Redesigning a minibinder for a zinc-finger protein

The starting design is a helical minibinder of 71 residues: MRKITEEEFEYMYNLVAEVAMLLARNGRRVNDEDAEDIFPYLYHEDPDIYILLINDEEKLRRIRELMDRYR

Its target is a transcription factor zinc-finger domain-containing protein from Gammaproteobacteria: MKCTACQQGNLVPSFLDALFRSHTCNNCGGNWILIEDYISWKERHPEHVFDDTGVESVEAEDTVGALICPVTGGIMSKFRIAKDNAHRIDYSARVGGVWLNKGEWEMLIAEGLAGNLNSILTDSWQKRIRQEKTSDTFEQLYRSKFGDADYQKACDVREWLHNHSQKADLRAFLMAENPYSAVE

This is the structural model for those sequences.
Amino acid sequence: MKCTACQQGNLVPSFLDALFRSHTCNNCGGNWILIEDYISWKERHPEHVFDDTGVESVEAEDTVGALICPVTGGIMSKFRIAKDNAHRIDYSARVGGVWLNKGEWEMLIAEGLAGNLNSILTDSWQKRIRQEKTSDTFEQLYRSKFGDADYQKACDVREWLHNHSQKADLRAFLMAENPYSAVE
Amino acid sequence: MRKITEEEFEYMYNLVAEVAMLLARNGRRVNDEDAEDIFPYLYHEDPDIYILLINDEEKLRRIRELMDRYR
């Protein structure tokens, strides 16, 4: 199979990190793996601990443009790995295949995500990343606007009111200019 | 729901054009399976803009016309 990333090398049979079946480009060093091989290996080695000692994330390239699945010839989709890391990996849903550029497996280990590769490729993981990133952005805006102390006080009040069985009446009492008058 | 901006639409339009050109460099036209795969690809590139795109009938039609030019 011709390498999808560099288009110069060939994908040759290998083992990724000496752990599970891969096909590695003999020119650029990228890896083509099947999720079924990863899952099968993970199920046989539930005790495996990924060693991140002294792992500097080797500068892993993030391929910006679309990549073609080396098996089907169709395009692959890009999946973000985490909320604080904009890096994306390529997935072929038709065959359950993942393309990893050189260094991306080591980056997954360094991020503590090597055991979650199959989970990263789920809609629930991708939705959580988007919601957490959006939430972090709004939190920063509110902290900047109110200051940390007032932001925390507002959060405490919100949590109290939101969980209160009389929250609608409490909200009305707090917002009314004169809660002791029929005229508001 | 807000309307997709022209800038956001051009972003998605260019992504489709880039896929079509990638396929052409590999000696291929856009077939039905490629057209089906383009939508998940756009979704994963930017889900927020994607949702605005698929809910704008005129803009979505222009995406389909672009794909049809490379069939």

The binder's first helix lies against a nonpolar patch made of target Ala66, Ile68 and Ile75. Its second helix runs past target Ile75 and the strand carrying Ser77, pairing acidic side chains with target Arg88 and Arg94. Its third helix reaches target Arg130. All structures and binding outcomes here are computed predictions, not measurements.

Round 1. Problem: Phenylalanine in place of Glu45: keep or toss? Solution: Toss; predicted binding worsens. Glu45, on the second helix, forms a salt bridge with target Arg88. The ring instead rests against target Lys78 and Arg88, and its backbone bonds to the latter, but binder Glu36 loses its salt bridge and Tyr41 its hydrogen bond. The new packing apparently cannot repay these losses.

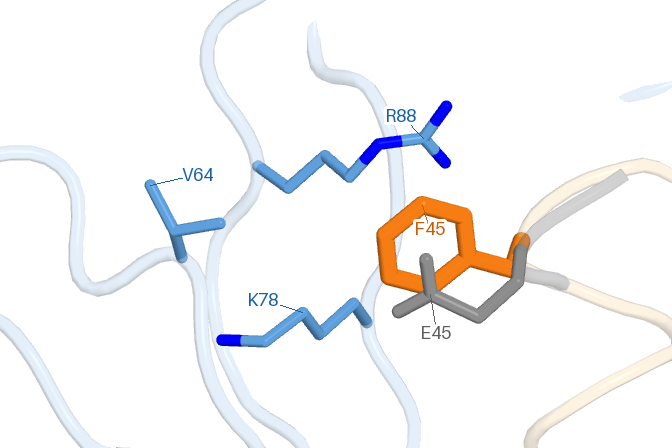
Phenylalanine in place of Glu45 near target Lys78 and Arg88, with the old side chain gray, the new one orange and target residues blue. The close-ups each come from a single predicted structure, whose polar contacts are dashed; the description keeps to bonds found in a majority of the models.

Round 2. Problem: With lysine in place of Glu36 and histidine in place of Ile38, would binding be weaker or stronger than in the best design so far? Solution: Much weaker, by prediction. On the second helix, lysine gives up the salt bridge to target Arg94 and brings a like charge. Histidine still touches target Ile75 but is more polar than isoleucine. Either change could be responsible.

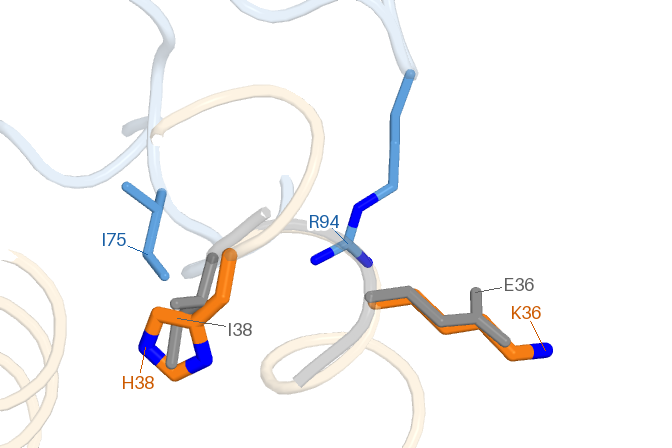
Lysine in place of Glu36 and histidine in place of Ile38, with target Ile75 and Arg94.

Round 3. Problem: If you try asparagine in place of Leu22, what do you anticipate? Solution: A large decline in predicted binding. This first-helix leucine sits against target Ala66 and Ile68. Asparagine trades that packing for a hydrogen bond to the Ala66 backbone, and some second-helix contacts also vanish. The patch seems to need nonpolar cover more than a polar partner.

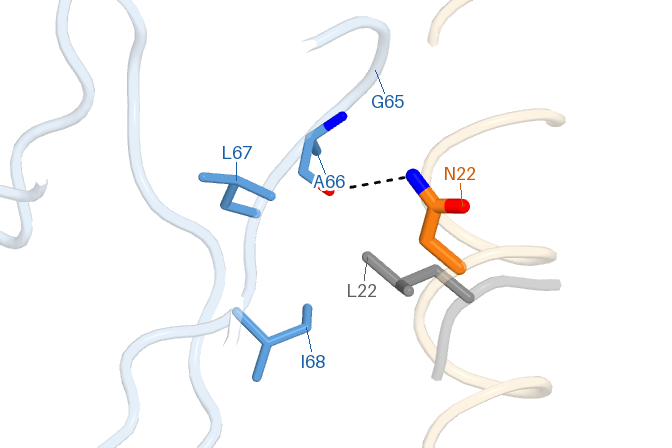
Asparagine in place of Leu22, beside target Ala66 and Ile68.

Round 4. Problem: Is binding diminished with phenylalanine in place of Asn26 and tryptophan in place of Glu45? Solution: Yes, it is predicted to fall sharply. Phe26, on the first helix, keeps contact with target Ile68 and adds Gln7. Trp45 spreads over target Val64, Lys78 and Arg88, but the salt bridges from binder positions 36 and 45 disappear. This echoes round 1, though the blame cannot be divided between the changes.

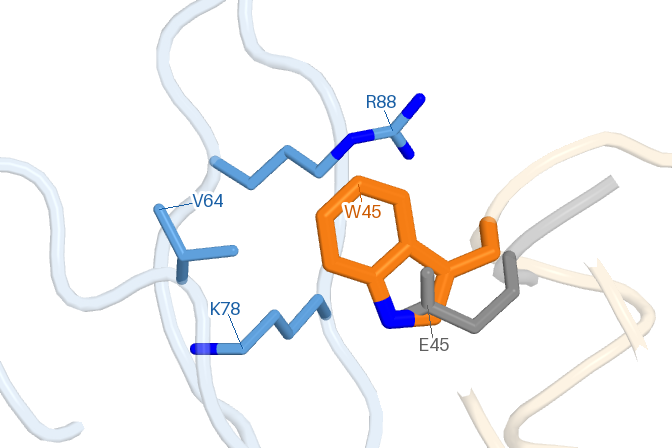
Tryptophan in place of Glu45, with target Val64, Lys78 and Arg88.

Round 5. Problem: Does methionine in place of His44 make the design bind better? Solution: No, computed binding stays about the same. Both side chains reach from the second helix to target Ser77 and Phe79, and methionine also touches Gln126. Either seems to cover this surface adequately. The starting design remains the best so far.

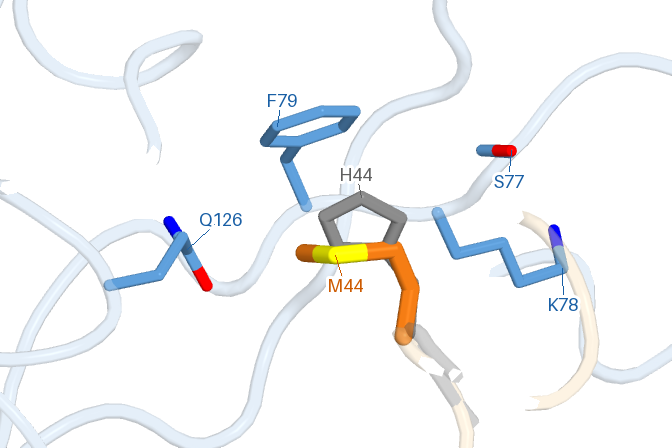
Methionine in place of His44, near target Ser77, Phe79 and Gln126.

Round 6. Problem: With alanine in place of Pro40, is the binder a weaker or stronger partner? Solution: Stronger, the prediction says. Both residues only graze target Ser77, but their neighbors shift. Binder Asp37 gains a hydrogen bond to the backbone of target Ile75, binder Leu23 meets that same residue, and binder Tyr41 exchanges it for target Lys78. Proline strains helices, so removing it may let the second helix settle better. This change is carried forward.

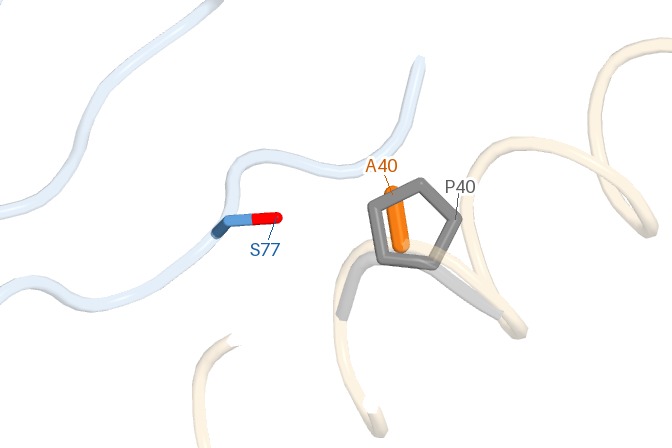
Alanine in place of Pro40, beside target Ser77.

Round 7. Problem: Isoleucine in place of Leu23 and phenylalanine in place of Tyr41: keep or toss? Solution: Toss; modelled binding worsens greatly. Position 23, on the first helix, still touches target Ile75. Position 41, on the second, keeps target Ala66 but loses Lys78 and its backbone hydrogen bond to Ser77. Tyrosine's hydroxyl may help seat the residue, or isoleucine's branching may suit the helix poorly; this round cannot separate the two.

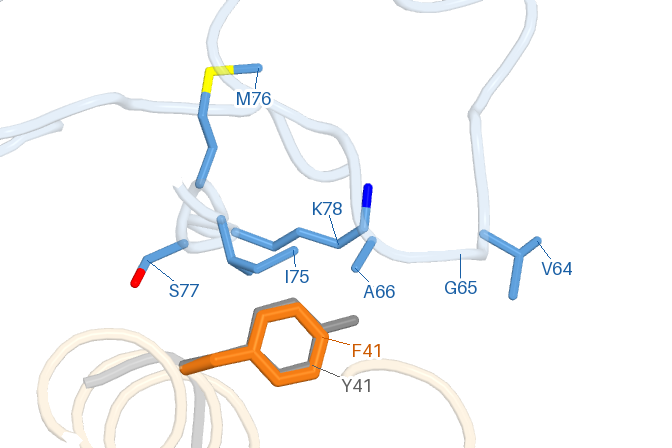
Phenylalanine in place of Tyr41, with target Ala66, Ser77 and Lys78.

Round 8. Problem: Would serine in place of Asp34 give weaker or stronger binding? Solution: Weaker, according to the prediction. Neither residue at this second-helix position has a lasting contact with the target, so the effect is presumably indirect. Binder Arg28 and Tyr41 lose their hydrogen bonds to target Gly73 and Ser77 respectively, although some packing is gained.

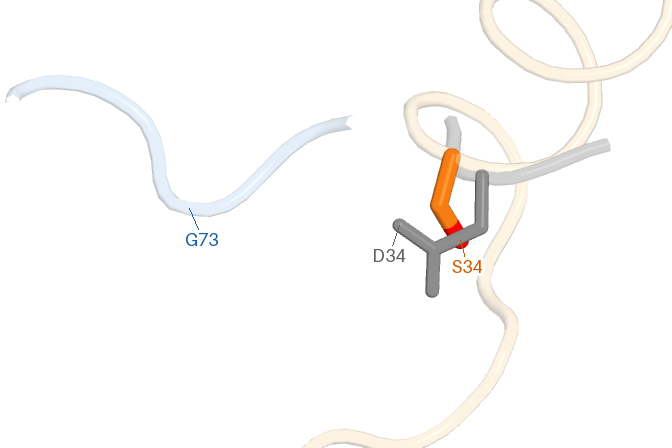
Serine in place of Asp34, with target Gly73.

Round 9. Problem: What would you anticipate from phenylalanine in place of Tyr11? Solution: Essentially no change in predicted binding. This first-helix position stays off the target with either ring, which probably makes the hydroxyl dispensable. Contacts elsewhere reshuffle without net benefit, and the change is not kept.

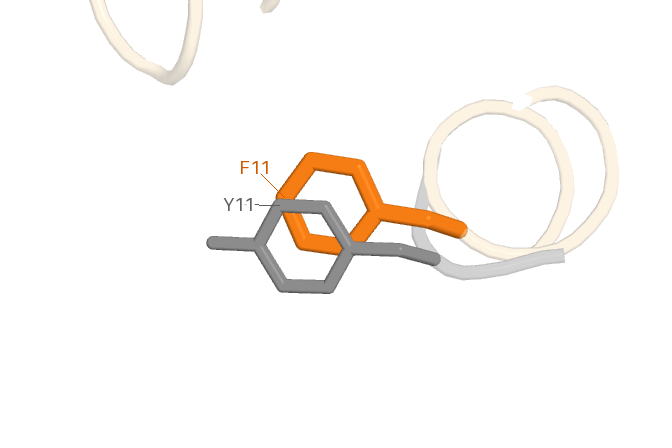
Phenylalanine in place of Tyr11, with no target residue close enough to draw.

Round 10. Problem: Is binding diminished with phenylalanine in place of Asn26 and lysine in place of Tyr43? Solution: Yes, modelled binding drops. Phe26 lies against target Gln7 and Ile68, where asparagine only brushes Ile68. Position 43, on the second helix, hardly reaches target Asp123 either way. The contacts do not explain the decline.

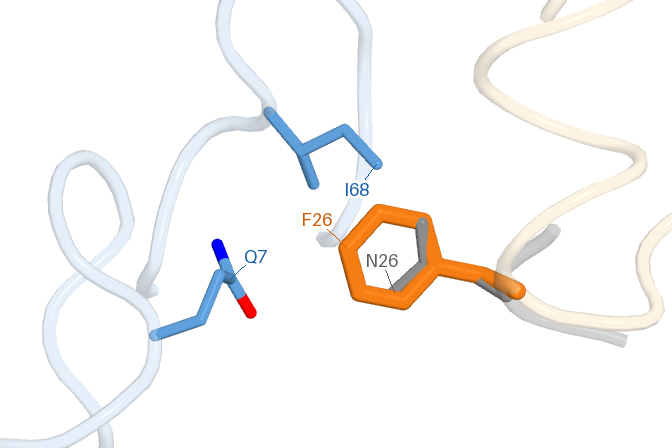
Phenylalanine in place of Asn26, near target Gln7 and Ile68.

Round 11. Problem: Does methionine in place of Tyr41 improve binding? Solution: No, the design is expected to bind worse. Tyrosine presses against target Ala66 and Lys78 while its backbone bonds to Ser77. Methionine merely skims the area, suggesting that a flexible chain fills this site less well than a broad, rigid ring.

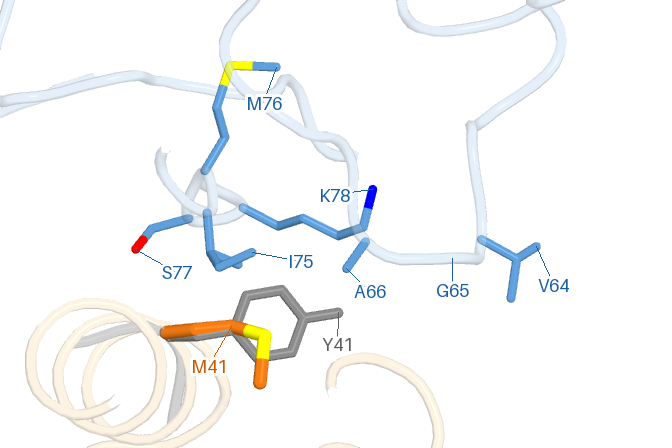
Methionine in place of Tyr41, with target Ala66, Ile75, Ser77 and Lys78.

Round 12. Problem: Do aspartate in place of Tyr41 and lysine in place of Tyr43 make a weaker or stronger partner? Solution: A far weaker one, by prediction. The binder can no longer be placed reliably, so its new contacts are unknown. A short, charged side chain plausibly cannot replace Tyr41 against target Ala66 and Lys78, though Lys43 may contribute.

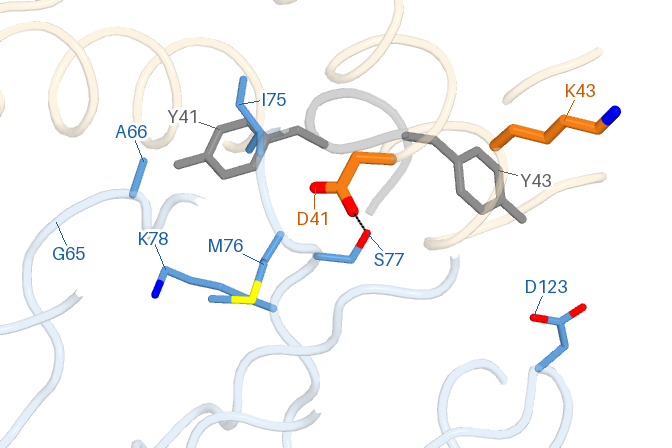
Aspartate in place of Tyr41 and lysine in place of Tyr43, with target Ala66, Lys78 and Asp123.

Round 13. Problem: Histidine in place of Arg28 and aspartate in place of Tyr41: keep or toss? Solution: Toss; computed binding falls steeply. In the best design so far, Arg28 reaches from a loop to bond with the backbone of target Gly73. With both it and Tyr41 replaced, no dependable arrangement emerges. Asp41, shared with round 12, is a likely cause but is not tested alone.

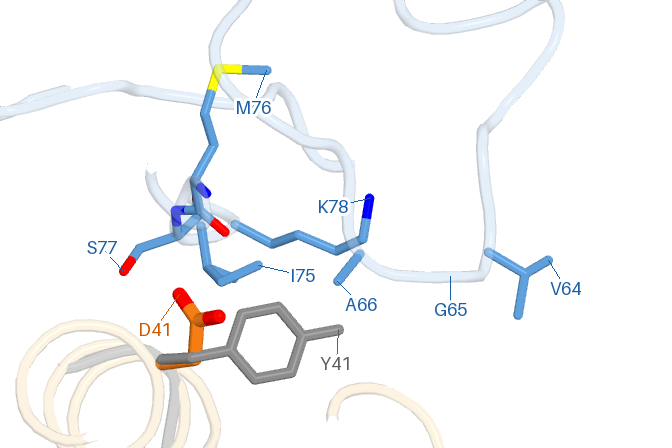
Aspartate in place of Tyr41, laid onto the earlier design's pose near target Ala66, Ser77 and Lys78.

Round 14. Problem: Would serine in place of Asp34 and phenylalanine in place of Asp37 weaken or strengthen binding? Solution: They are predicted to weaken it severely. Asp37, on the second helix, bonds to the backbone of target Ile75 and pairs with Arg94. A phenyl ring can do neither, and the binder's placement becomes uncertain. Ser34 is already unfavorable alone, but the deeper drop suggests that Phe37 adds harm.

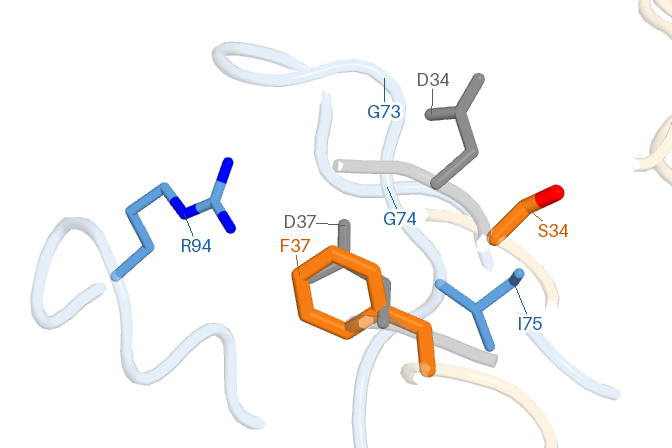
Serine in place of Asp34 and phenylalanine in place of Asp37, with target Ile75 and Arg94.

Round 15. Problem: If you try phenylalanine in place of Glu36, what follows? Solution: A decline in modelled binding. In this design, either side chain makes only glancing contact with target Arg94. The acid may still attract that arginine at a distance, which would also fit round 2. Binder Asp37 also loses its hydrogen bond to target Ile75.

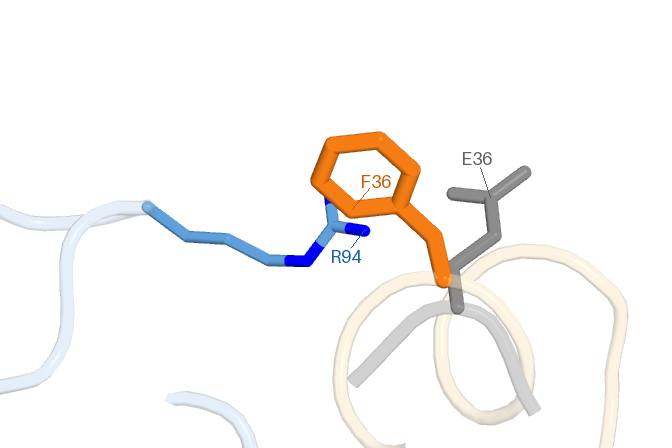
Phenylalanine in place of Glu36, beside target Arg94.

Round 16. Problem: Is binding diminished with alanine in place of both Val19 and Pro47? Solution: No; predicted binding is enhanced. Ala19, on the first helix, still meets target Ile75, and Ala47, on the third, still meets target Arg130. Binder Leu22 gains target Leu67, binder Arg28 moves its hydrogen bond to the backbone of target Thr72, and binder Asp37 loses its bond to target Ile75. A closer fit or a more relaxed helix could explain the gain, but neither change is isolated. Both are carried forward.

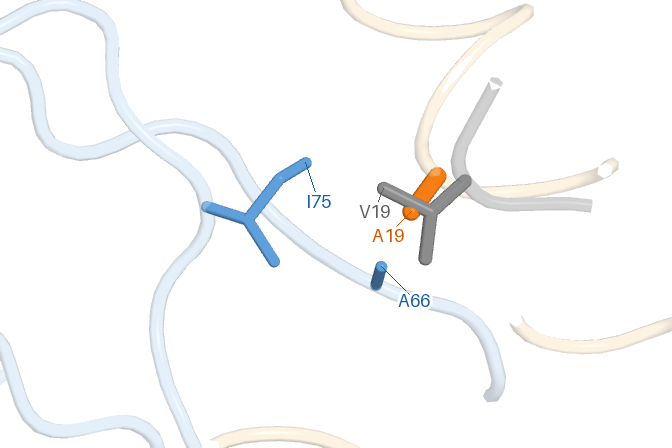
Alanine in place of Val19, near target Ala66 and Ile75.

Round 17. Problem: Do isoleucine in place of Leu22 and asparagine in place of Ala40 improve binding? Solution: No, it is predicted to stay about level. Ile22 keeps target Ala66 but loses Leu67 and Ile68, while binder Asn26 picks up Ile68, perhaps compensating. Position 40 bonds to target Ser77 through its backbone with either side chain. Neither change is kept.

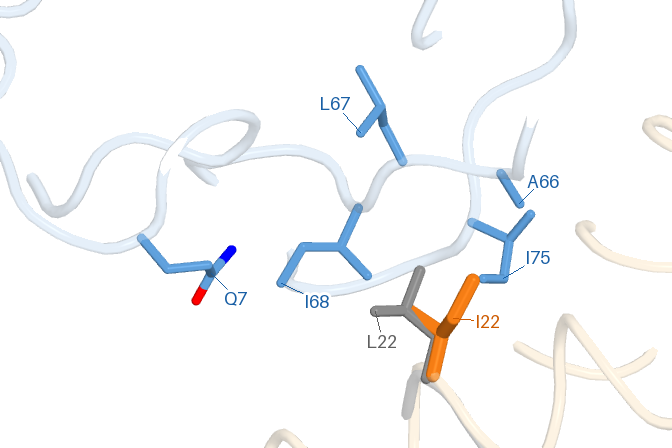
Isoleucine in place of Leu22, with target Ala66, Leu67 and Ile68.

The best design overall comes from round 16, has alanine in place of Val19, Pro40 and Pro47, and is predicted to bind far better than the start, with a confidently modelled interface: MRKITEEEFEYMYNLVAEAAMLLARNGRRVNDEDAEDIFAYLYHEDADIYILLINDEEKLRRIRELMDRYR

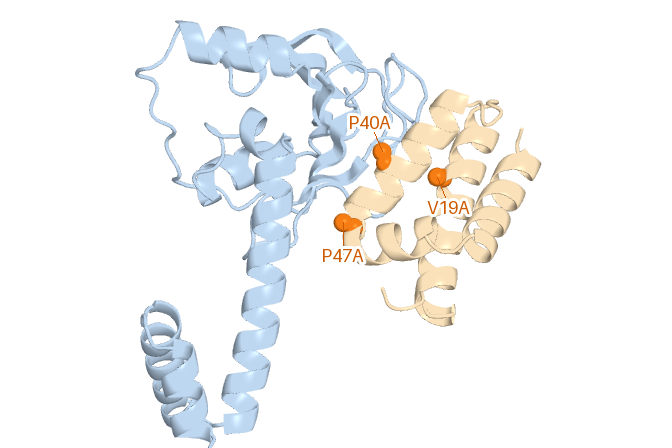
The final complex, with the target pale blue, the binder pale orange and side chains that differ from the start as orange spheres.

The predictions favor a binder that covers target Ala66, Ile68 and Ile75 with nonpolar side chains at positions 19, 22, 23 and 38, with alanine sufficient at 19. They favor tyrosine at binder position 41, beside the target strand, and acids at 36, 37 and 45, facing target Arg94 and Arg88. Binder Asp34 is preferred to serine despite lacking a steady contact, while position 44 accepts histidine or methionine. Alanine is favored over proline at 40 and, together with Ala19, at 47. The predictions argue against asparagine at 22, replacing Tyr41, and swapping the interface acids for aromatic rings, even where a ring touches more of the target.